# Mutating a nanobody against an Oedothorax gibbosus LRRCT domain-containing protein

The target is the LRRCT domain-containing protein from Oedothorax gibbosus: MFPRRTKLRIIGLSYNKISTLPSDIFSDMPFLEQVFLAGNMMAVLPEETFQPVMSQLKILTVRGNPIKCDCSIAWVLQERVVKGNCYAPKAIRDKPFSQLTRRDIRC

The starting nanobody, numbered sequentially along its chain, is: EVQLVESGGGLVQAGGSLRLFCAASGFIFDSVLSAWLRQAPGKRREWVALILSNGRTSYADSVKDRFTISRDNAKNTVSLQMNSLKPEDTAIYFCARFLSESPALWGQGTQVTVSS

Predicted starting complex, target first:
Amino acid sequence: MFPRRTKLRIIGLSYNKISTLPSDIFSDMPFLEQVFLAGNMMAVLPEETFQPVMSQLKILTVRGNPIKCDCSIAWVLQERVVKGNCYAPKAIRDKPFSQLTRRDIRC
Amino acid sequence: EVQLVESGGGLVQAGGSLRLFCAASGFIFDSVLSAWLRQAPGKRREWVALILSNGRTSYADSVKDRFTISRDNAKNTVSLQMNSLKPEDTAIYFCARFLSESPALWGQGTQVTVSS
């Protein structure tokens, strides 16, 4: 018998051609620790989508997505668990989030 | 391995309805959510609807109030009721089952064509 409340700890979504996620996809996931979104088609990482789980996540990987690194991604600069790299603008293409500064994203 | 098979696609006139079905060939452990996605020619695959294991649903803005995702655990199926269809709904529709510790399962897709 499966409990009605999921004890989901890991969500693997890598290599699925995902361009967007519903804004509430991670709501009510208090045990979620790891999210793998590598190799998708996401250009934007909306803070509101991930905020419900950021306090307990151990890793969120978004490597290999066409991420636009502008001011909308500033929330990531404070989140060591978010592993990814920029695709746009071209001047910072391939720069890891760990090396990204507010000046890089013109924020 | 468990296979997902979509059915129910076809040609329908604008304003009409279709119901898609996604059947699994065997039992799926640890399903987190089930989803329908679609891909129109020359466009990226986009999500359409999802249903979480706790029953909560979410829909793309473009299909809200027209599409309804449902789950039938006894038949091990997930379905998509599509009402008030528009030509822009024309696409290949894929079902997917997202699992807790494994890559997602995907069907081969079923064509939906909405003529004006």

All structures and binding outcomes here are computational predictions, and none is measured by experiment.

## Step 1

Should we worry that mutating the binder's Ser58 to Phe and Ala104 to Gly might harm binding? Yes, binding is predicted to worsen, so the starting design remains the running best.

Ser58 in CDR2 hydrogen-bonds to target Asp24, while Ala104 in CDR3 only grazes target Gly12. The variant cannot be placed reliably, but Phe has no hydroxyl to offer the carboxylate, which may explain the loss.

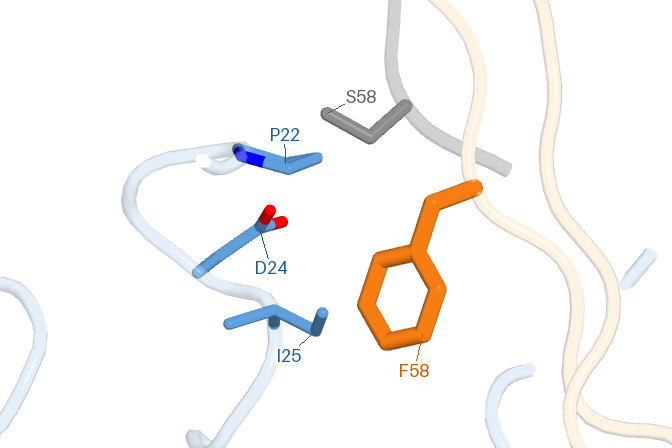
Binder Ser58 to Phe near target Pro22, Asp24 and Ile25, with the old side chain gray, the new one orange and target residues blue. Dashes in these pictures mark polar contacts in a single prediction; the discussion ignores those that don't recur across predictions.

## Step 2

Compared with the running best, do Val32 to Ile and Ser100 to Arg improve binding? No, predicted binding declines.

Val32 in CDR1 rests against target Leu8, and Ser100 in CDR3 brushes target Leu8 and Ile10. The new contacts are uncertain. Both side chains grow, and Arg may bring an awkward charge to these hydrophobic neighbors.

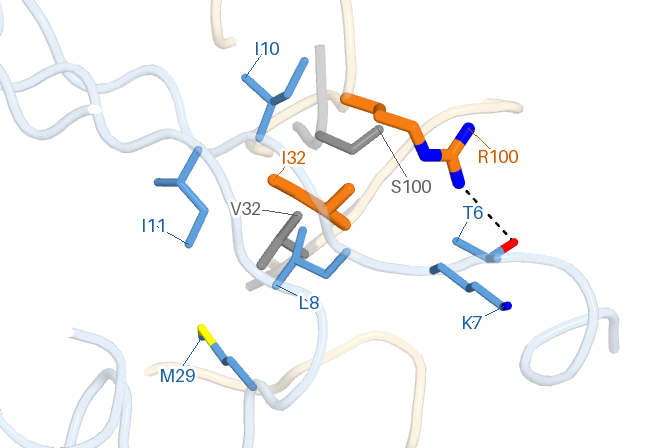
Binder Val32 to Ile and Ser100 to Arg near target Lys7, Leu8 and Ile10.

## Step 3

Which way does affinity move with Leu50 to Trp and Arg56 to Glu? Downward, according to the prediction.

In CDR2, Leu50 lies against target Pro22 and Ile25, and Arg56 hydrogen-bonds to the backbone of target Asp24 and Ser27. No dependable pose emerges. Trp may be too bulky, or Glu, unable to donate side-chain hydrogen bonds, may be repelled by target Asp24.

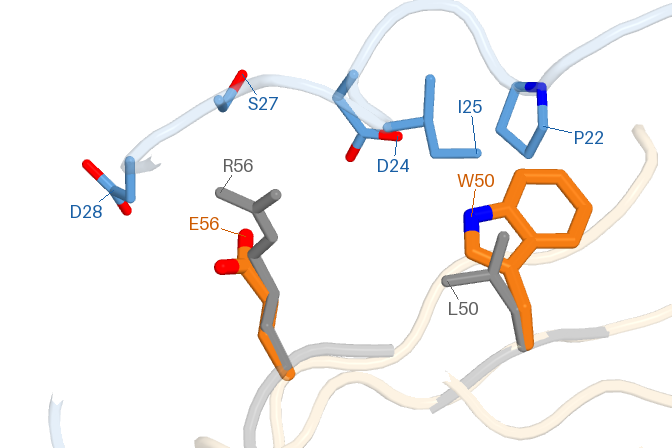
Binder Leu50 to Trp and Arg56 to Glu, overlaid on the earlier pose, near target Pro22, Asp24, Ile25 and Ser27.

## Step 4

Would you keep or drop the variant with Ser53 to Leu and Ser100 to Glu? Either would do: predicted binding hardly shifts, and the running best stays.

Ser53 in CDR2 skims target Arg4 and Thr6, whereas Leu settles against Arg4. Glu100, like Ser, makes only glancing contact around target Leu8 and Ile10. Neither gains a hydrogen bond, which may be why little changes.

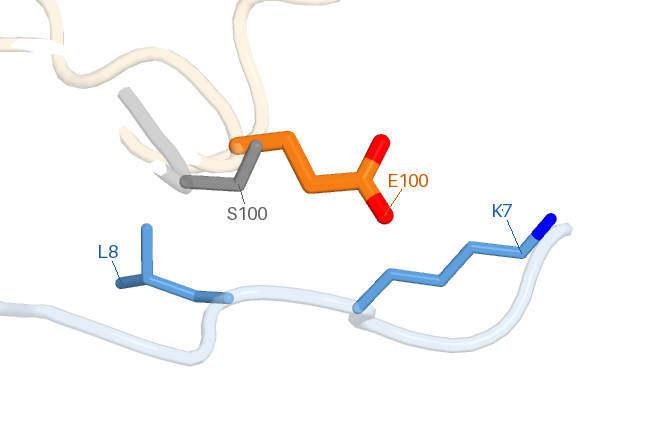
Binder Ser100 to Glu near target Lys7 and Leu8, with the old binder overlaid on the new pose.

## Step 5

Do Val32 to Tyr and Ser100 to Leu strengthen binding? No, modelled binding gets weaker.

Both original residues lie by target Leu8, so more hydrophobic surface might seem useful. The larger side chains may instead crowd that spot, though no trustworthy pose is available to confirm it.

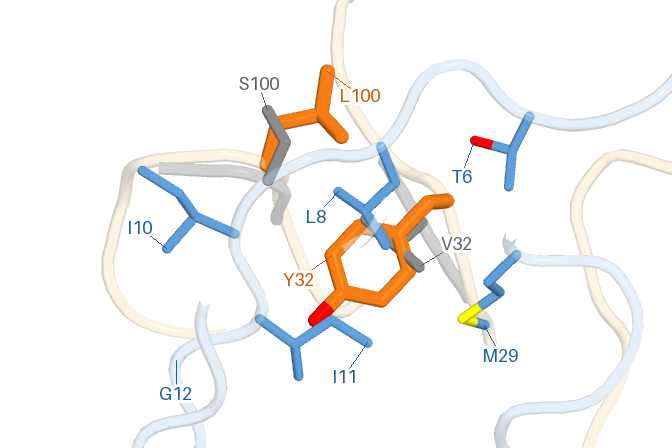
Binder Val32 to Tyr and Ser100 to Leu near target Leu8, Ile10 and Ile11.

## Step 6

Is there reason to fear Val32 to Ile together with Arg56 to Ile? Yes, binding is expected to worsen.

The variant's placement is uncertain, but an Ile side chain cannot reproduce Arg56's hydrogen bonds to the target backbone. Ile32, beside target Leu8, also appears in step 2, so either mutation could be responsible.

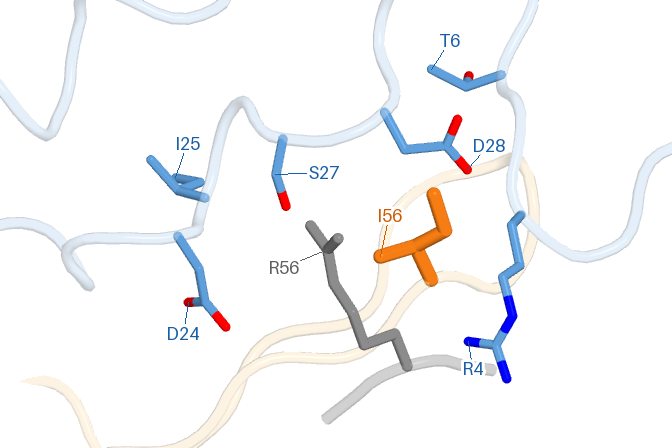
Binder Arg56 to Ile near target Asp24, Ile25 and Ser27.

## Step 7

Does the version with Arg56 to Pro and Ser100 to Val bind better than the running best? No, computed binding declines.

Pro donates no hydrogen bonds and constrains the loop, plausibly costing the hold on target Asp24 and Ser27. Without a reliable structure, the effect of Val100 near target Ile10 is unknown.

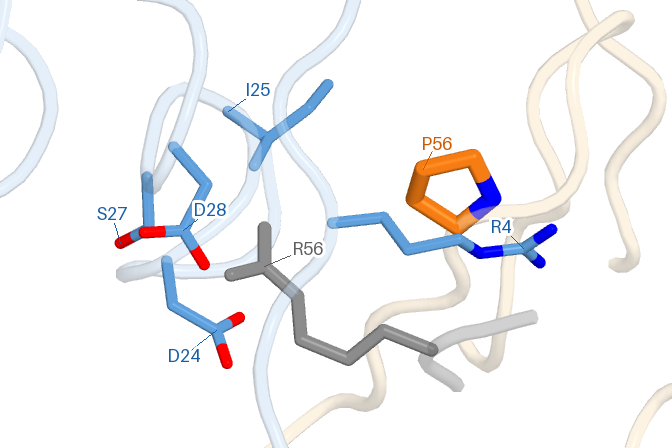
Binder Arg56 to Pro near target Asp24, Ser27 and Asp28.

## Step 8

Where does affinity go with Phe27 to Tyr and Ser58 to Glu? Sharply downward, in the prediction.

The binder's Phe27, in CDR1, has no lasting target contact, so suspicion falls on position 58. The new pose is unresolved, but Glu would replace a hydrogen-bond partner of target Asp24 with a like charge.

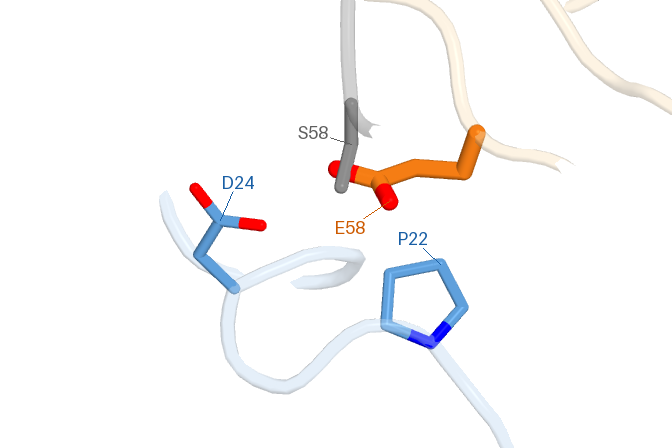
Binder Ser58 to Glu near target Pro22 and Asp24.

## Step 9

Should the variant with Leu52 to Ala and Arg56 to Thr be kept or dropped? Drop it, since predicted binding suffers.

Leu52 in CDR2 just reaches target Met29, and Arg56 reaches the target backbone. The shorter replacements may fall short of both, although the variant has no convincing pose.

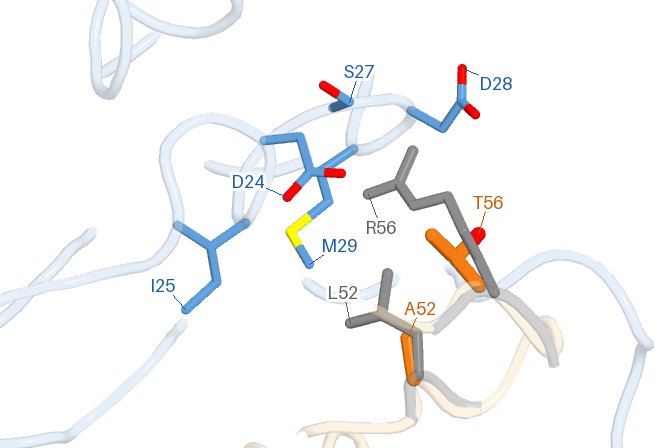
Binder Leu52 to Ala and Arg56 to Thr, overlaid on the earlier pose, near target Asp24, Ser27 and Met29.

## Step 10

Do Ser53 to Asp and Leu99 to Gly strengthen binding? Yes, predicted binding is far stronger, and this becomes the running best.

Where Ser53 only skims the surface, Asp hydrogen-bonds to target Thr6 and presses against it. Binder Leu52 now packs against target Thr6 and Met29, and binder Asn54 bonds to the backbone of target Arg4. Gly99 in CDR3 makes only faint contact, as Leu does. Asp may anchor CDR2 while Gly lets CDR3 settle closer, but their shares cannot be separated.

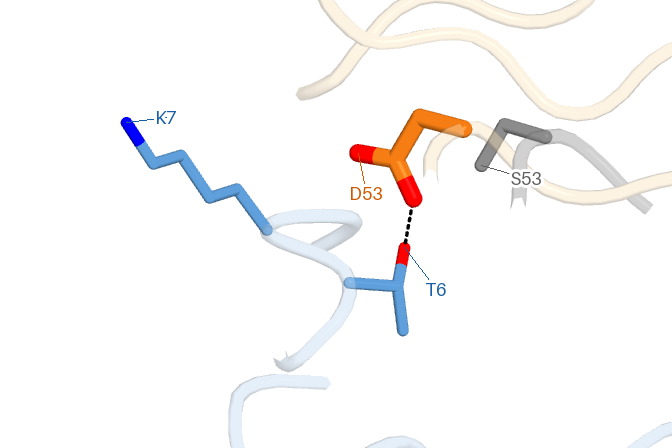
Binder Ser53 to Asp near target Thr6 and Lys7.

## Step 11

Might Phe98 to Glu and Ser100 to Val wreck binding? Yes, it is predicted to worsen greatly.

Phe98 in CDR3 covers target Leu13, and Ser100 now pairs backbone to backbone with target Ile10. The variant's contacts are unclear. Glu probably suits a leucine neighbor poorly, and branched Val may disturb the pairing.

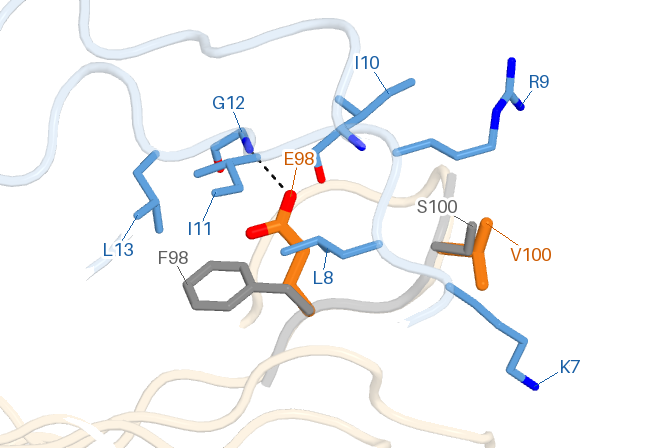
Binder Phe98 to Glu and Ser100 to Val near target Ile10, Gly12 and Leu13.

## Step 12

Against the running best, is binding improved by Leu33 to Arg and Ser58 to Arg? No, modelled binding declines steeply.

Leu33 in CDR1 lightly touches target Leu8 and Ile11, an unpromising place for a charge. Arg58 could attract target Asp24 but may be too long for the space Ser occupies. No firm pose distinguishes these possibilities.

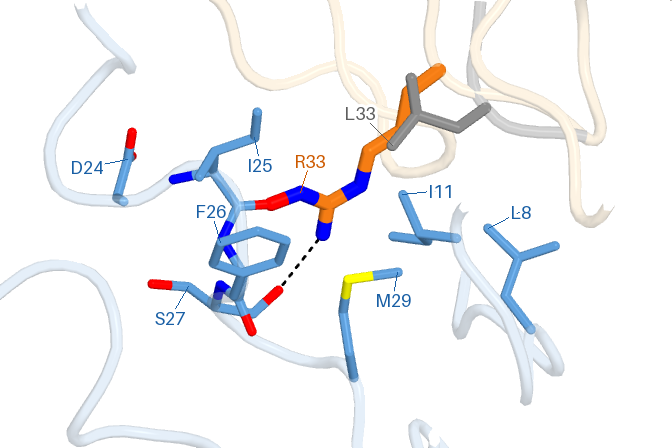
Binder Leu33 to Arg near target Leu8, Ile11, Ile25 and Met29.

## Step 13

In which direction do Asn54 to Glu and Arg56 to His move affinity? Far downward, as computed.

Glu54 in CDR2 lies along target Arg4, Arg5 and Thr6 but lacks Asn's hydrogen bond to the Arg4 backbone. His56 makes only slight contact, losing Arg's bonds to the backbone of target Asp24, Ile25 and Ser27. These missing bonds probably outweigh the added packing.

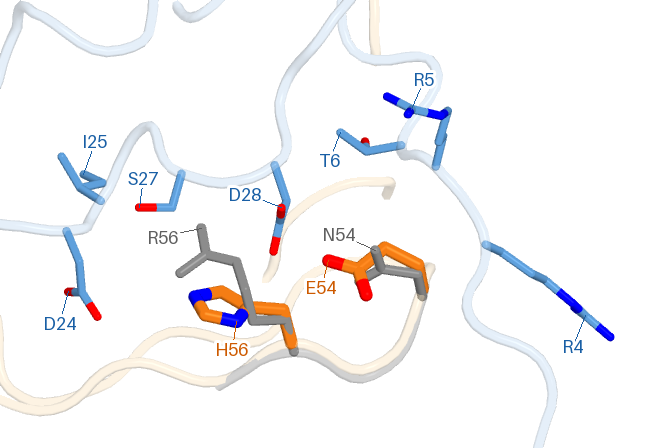
Binder Asn54 to Glu and Arg56 to His near target Arg4, Arg5, Asp24 and Ser27.

## Step 14

Would you keep or drop Asn54 to Thr with Phe98 to Ile? Keep them: predicted binding improves, making a new running best.

Thr54 trades Asn's hydrogen bond for packing against target Pro3, Arg5 and Thr6, so that bond appears dispensable. Ile98 preserves the hydrophobic contact with target Leu13. Either compact, branched side chain may supply a closer fit.

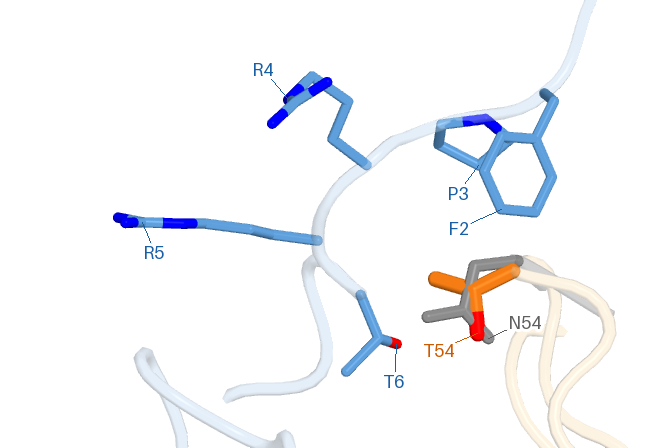
Binder Asn54 to Thr near target Pro3, Arg4, Arg5 and Thr6.

## Step 15

Is binding strengthened by Leu52 to Trp and Ser100 to Gly? Yes, it is predicted to strengthen, and both mutations join the running best.

Leu52 contacts target Thr6 and Met29, whereas Trp's broad ring spans the hydrophobic pair Ile25 and Met29. Position 100 loses its packing against target Lys7, and its backbone hydrogen bond moves from target Arg9 to Ile10, perhaps helped by Gly's flexibility.

Elsewhere, binder Leu33 shifts from target Leu8 to Ile11, and framework Trp47 gains target Ile18 and a bond to the Thr20 backbone. Binder Val32 and Leu37 release target Leu8 and Ile18, respectively.

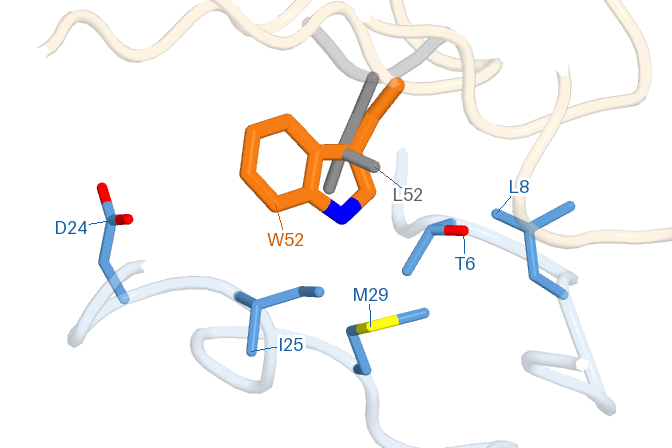
Binder Leu52 to Trp near target Thr6, Ile25 and Met29.

## Step 16

Should Ser31 to Arg and Asp53 to Asn worry us? Yes, binding is predicted to become much worse.

Asp53 hydrogen-bonds with target Arg4, Thr6 and the Lys7 backbone, while Asn merely brushes Arg4 and Thr6. Since the two are similar in size, the carboxylate seems important. Arg31 in CDR1 loses Ser's faint contact with target Leu8, and its charge near this basic stretch may also hurt.

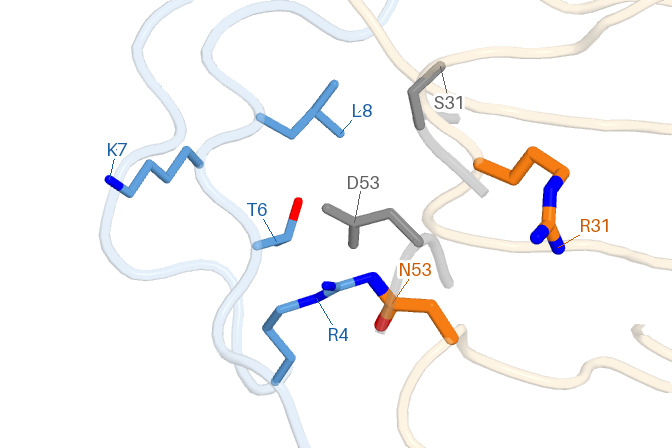
Binder Ser31 to Arg and Asp53 to Asn near target Arg4, Thr6, Lys7 and Leu8.

## Step 17

Do Trp52 to Tyr and Glu101 to Phe improve on the running best? No, predicted binding declines.

Tyr52 keeps target Met29 and bonds to the backbone of target Asp24 and Ile25, but gives up Trp's packing against Ile25. Hydrophobic coverage may matter more here than extra hydrogen bonds. In CDR3, Glu101 grazes target Ile10, while Phe finds no consistent partner.

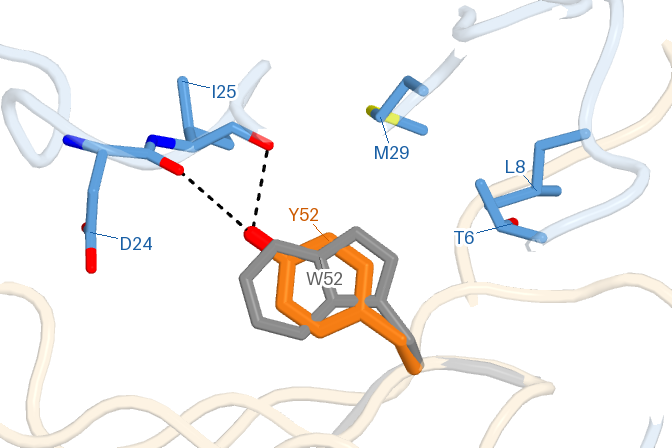
Binder Trp52 to Tyr near target Asp24, Ile25 and Met29.

## Step 18

Which way does affinity go with Thr54 to Glu and Ile98 to Phe? It is expected to fall a long way.

Glu54 forms a salt bridge with target Arg5 but loses Thr's packing against target Arg4 and Thr6. Phe98 still meets target Leu13, yet binder positions 98 and 104 both lose their backbone bonds to target Gly12. The salt bridge apparently cannot repay these losses.

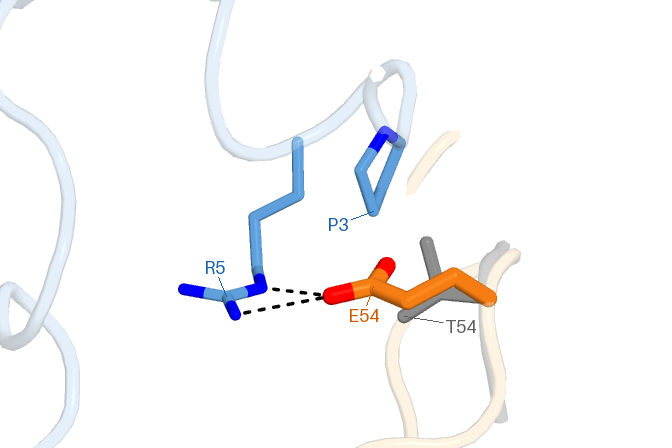
Binder Thr54 to Glu near target Pro3 and Arg5, with the old binder overlaid on the new pose.

## Step 19

Is the variant with Asp30 to Glu and Gly99 to Glu one to keep or drop? Drop it, because modelled binding suffers badly.

Position 30 in CDR1 loses a light touch on target Arg4. Gly99 skirts target Ile10 and Ile11, whereas Glu only grazes target Leu8, and binder Leu33 and Trp47 lose target Ile11 and Ile18. A side chain at 99 may hold CDR3 off the target strand, consistent with step 10.

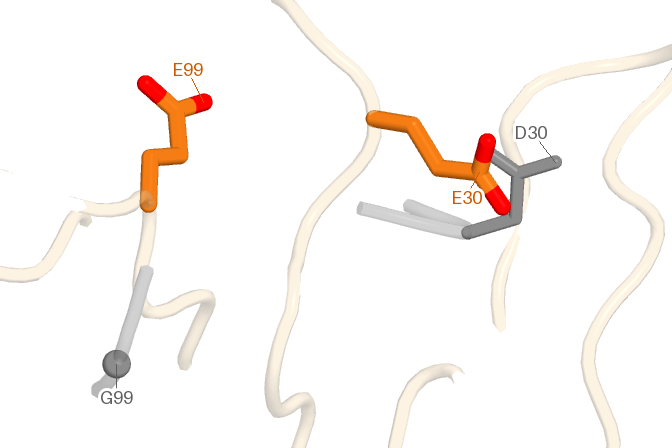
Binder Asp30 to Glu and Gly99 to Glu, with the old binder overlaid on the new pose and no target residue close enough to draw.

## What the target wants from a binder

The best design overall comes from step 15 and carries Trp52, Asp53, Thr54, Ile98, Gly99 and Gly100: EVQLVESGGGLVQAGGSLRLFCAASGFIFDSVLSAWLRQAPGKRREWVALIWDTGRTSYADSVKDRFTISRDNAKNTVSLQMNSLKPEDTAIYFCARIGGESPALWGQGTQVTVSS

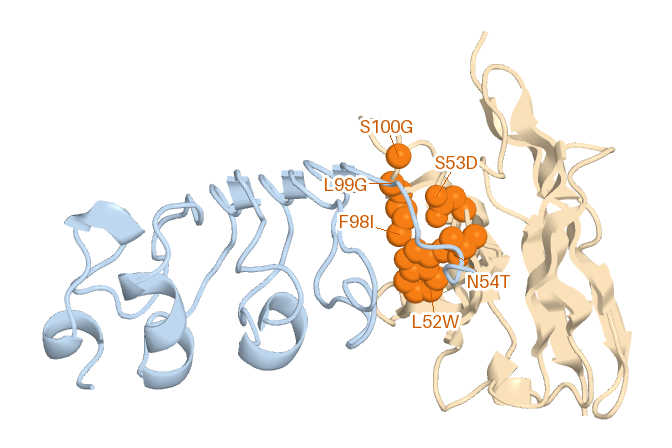
The final complex, with the target pale blue, the binder pale orange and side chains that differ from the start as orange spheres.

In CDR2, the predictions favor hydrophobic Leu50 and Trp52 over target Pro22, Ile25 and Met29, with Asp53 and compact Thr54 against the target loop around Thr6. They also favor retaining Arg56 and Ser58 as hydrogen-bond partners for the target's Ser27 backbone and Asp24.

In CDR3, they favor hydrophobic Ile98 on target Leu13 and glycines at 99 and 100, with the loop's backbone bonding to target Ile10 and Gly12. Binder Leu33 covers target Ile11, framework Trp47 spans target Leu13, Ile18, Leu21 and Pro22, and framework Trp106 bonds to target Asn16.

The predictions discourage replacing binder Asp53 or Arg56, enlarging Val32 or Ser58, and placing Arg at 33 or Glu at 54, 98 or 99. Because every step changes two residues, each of these preferences remains an inference.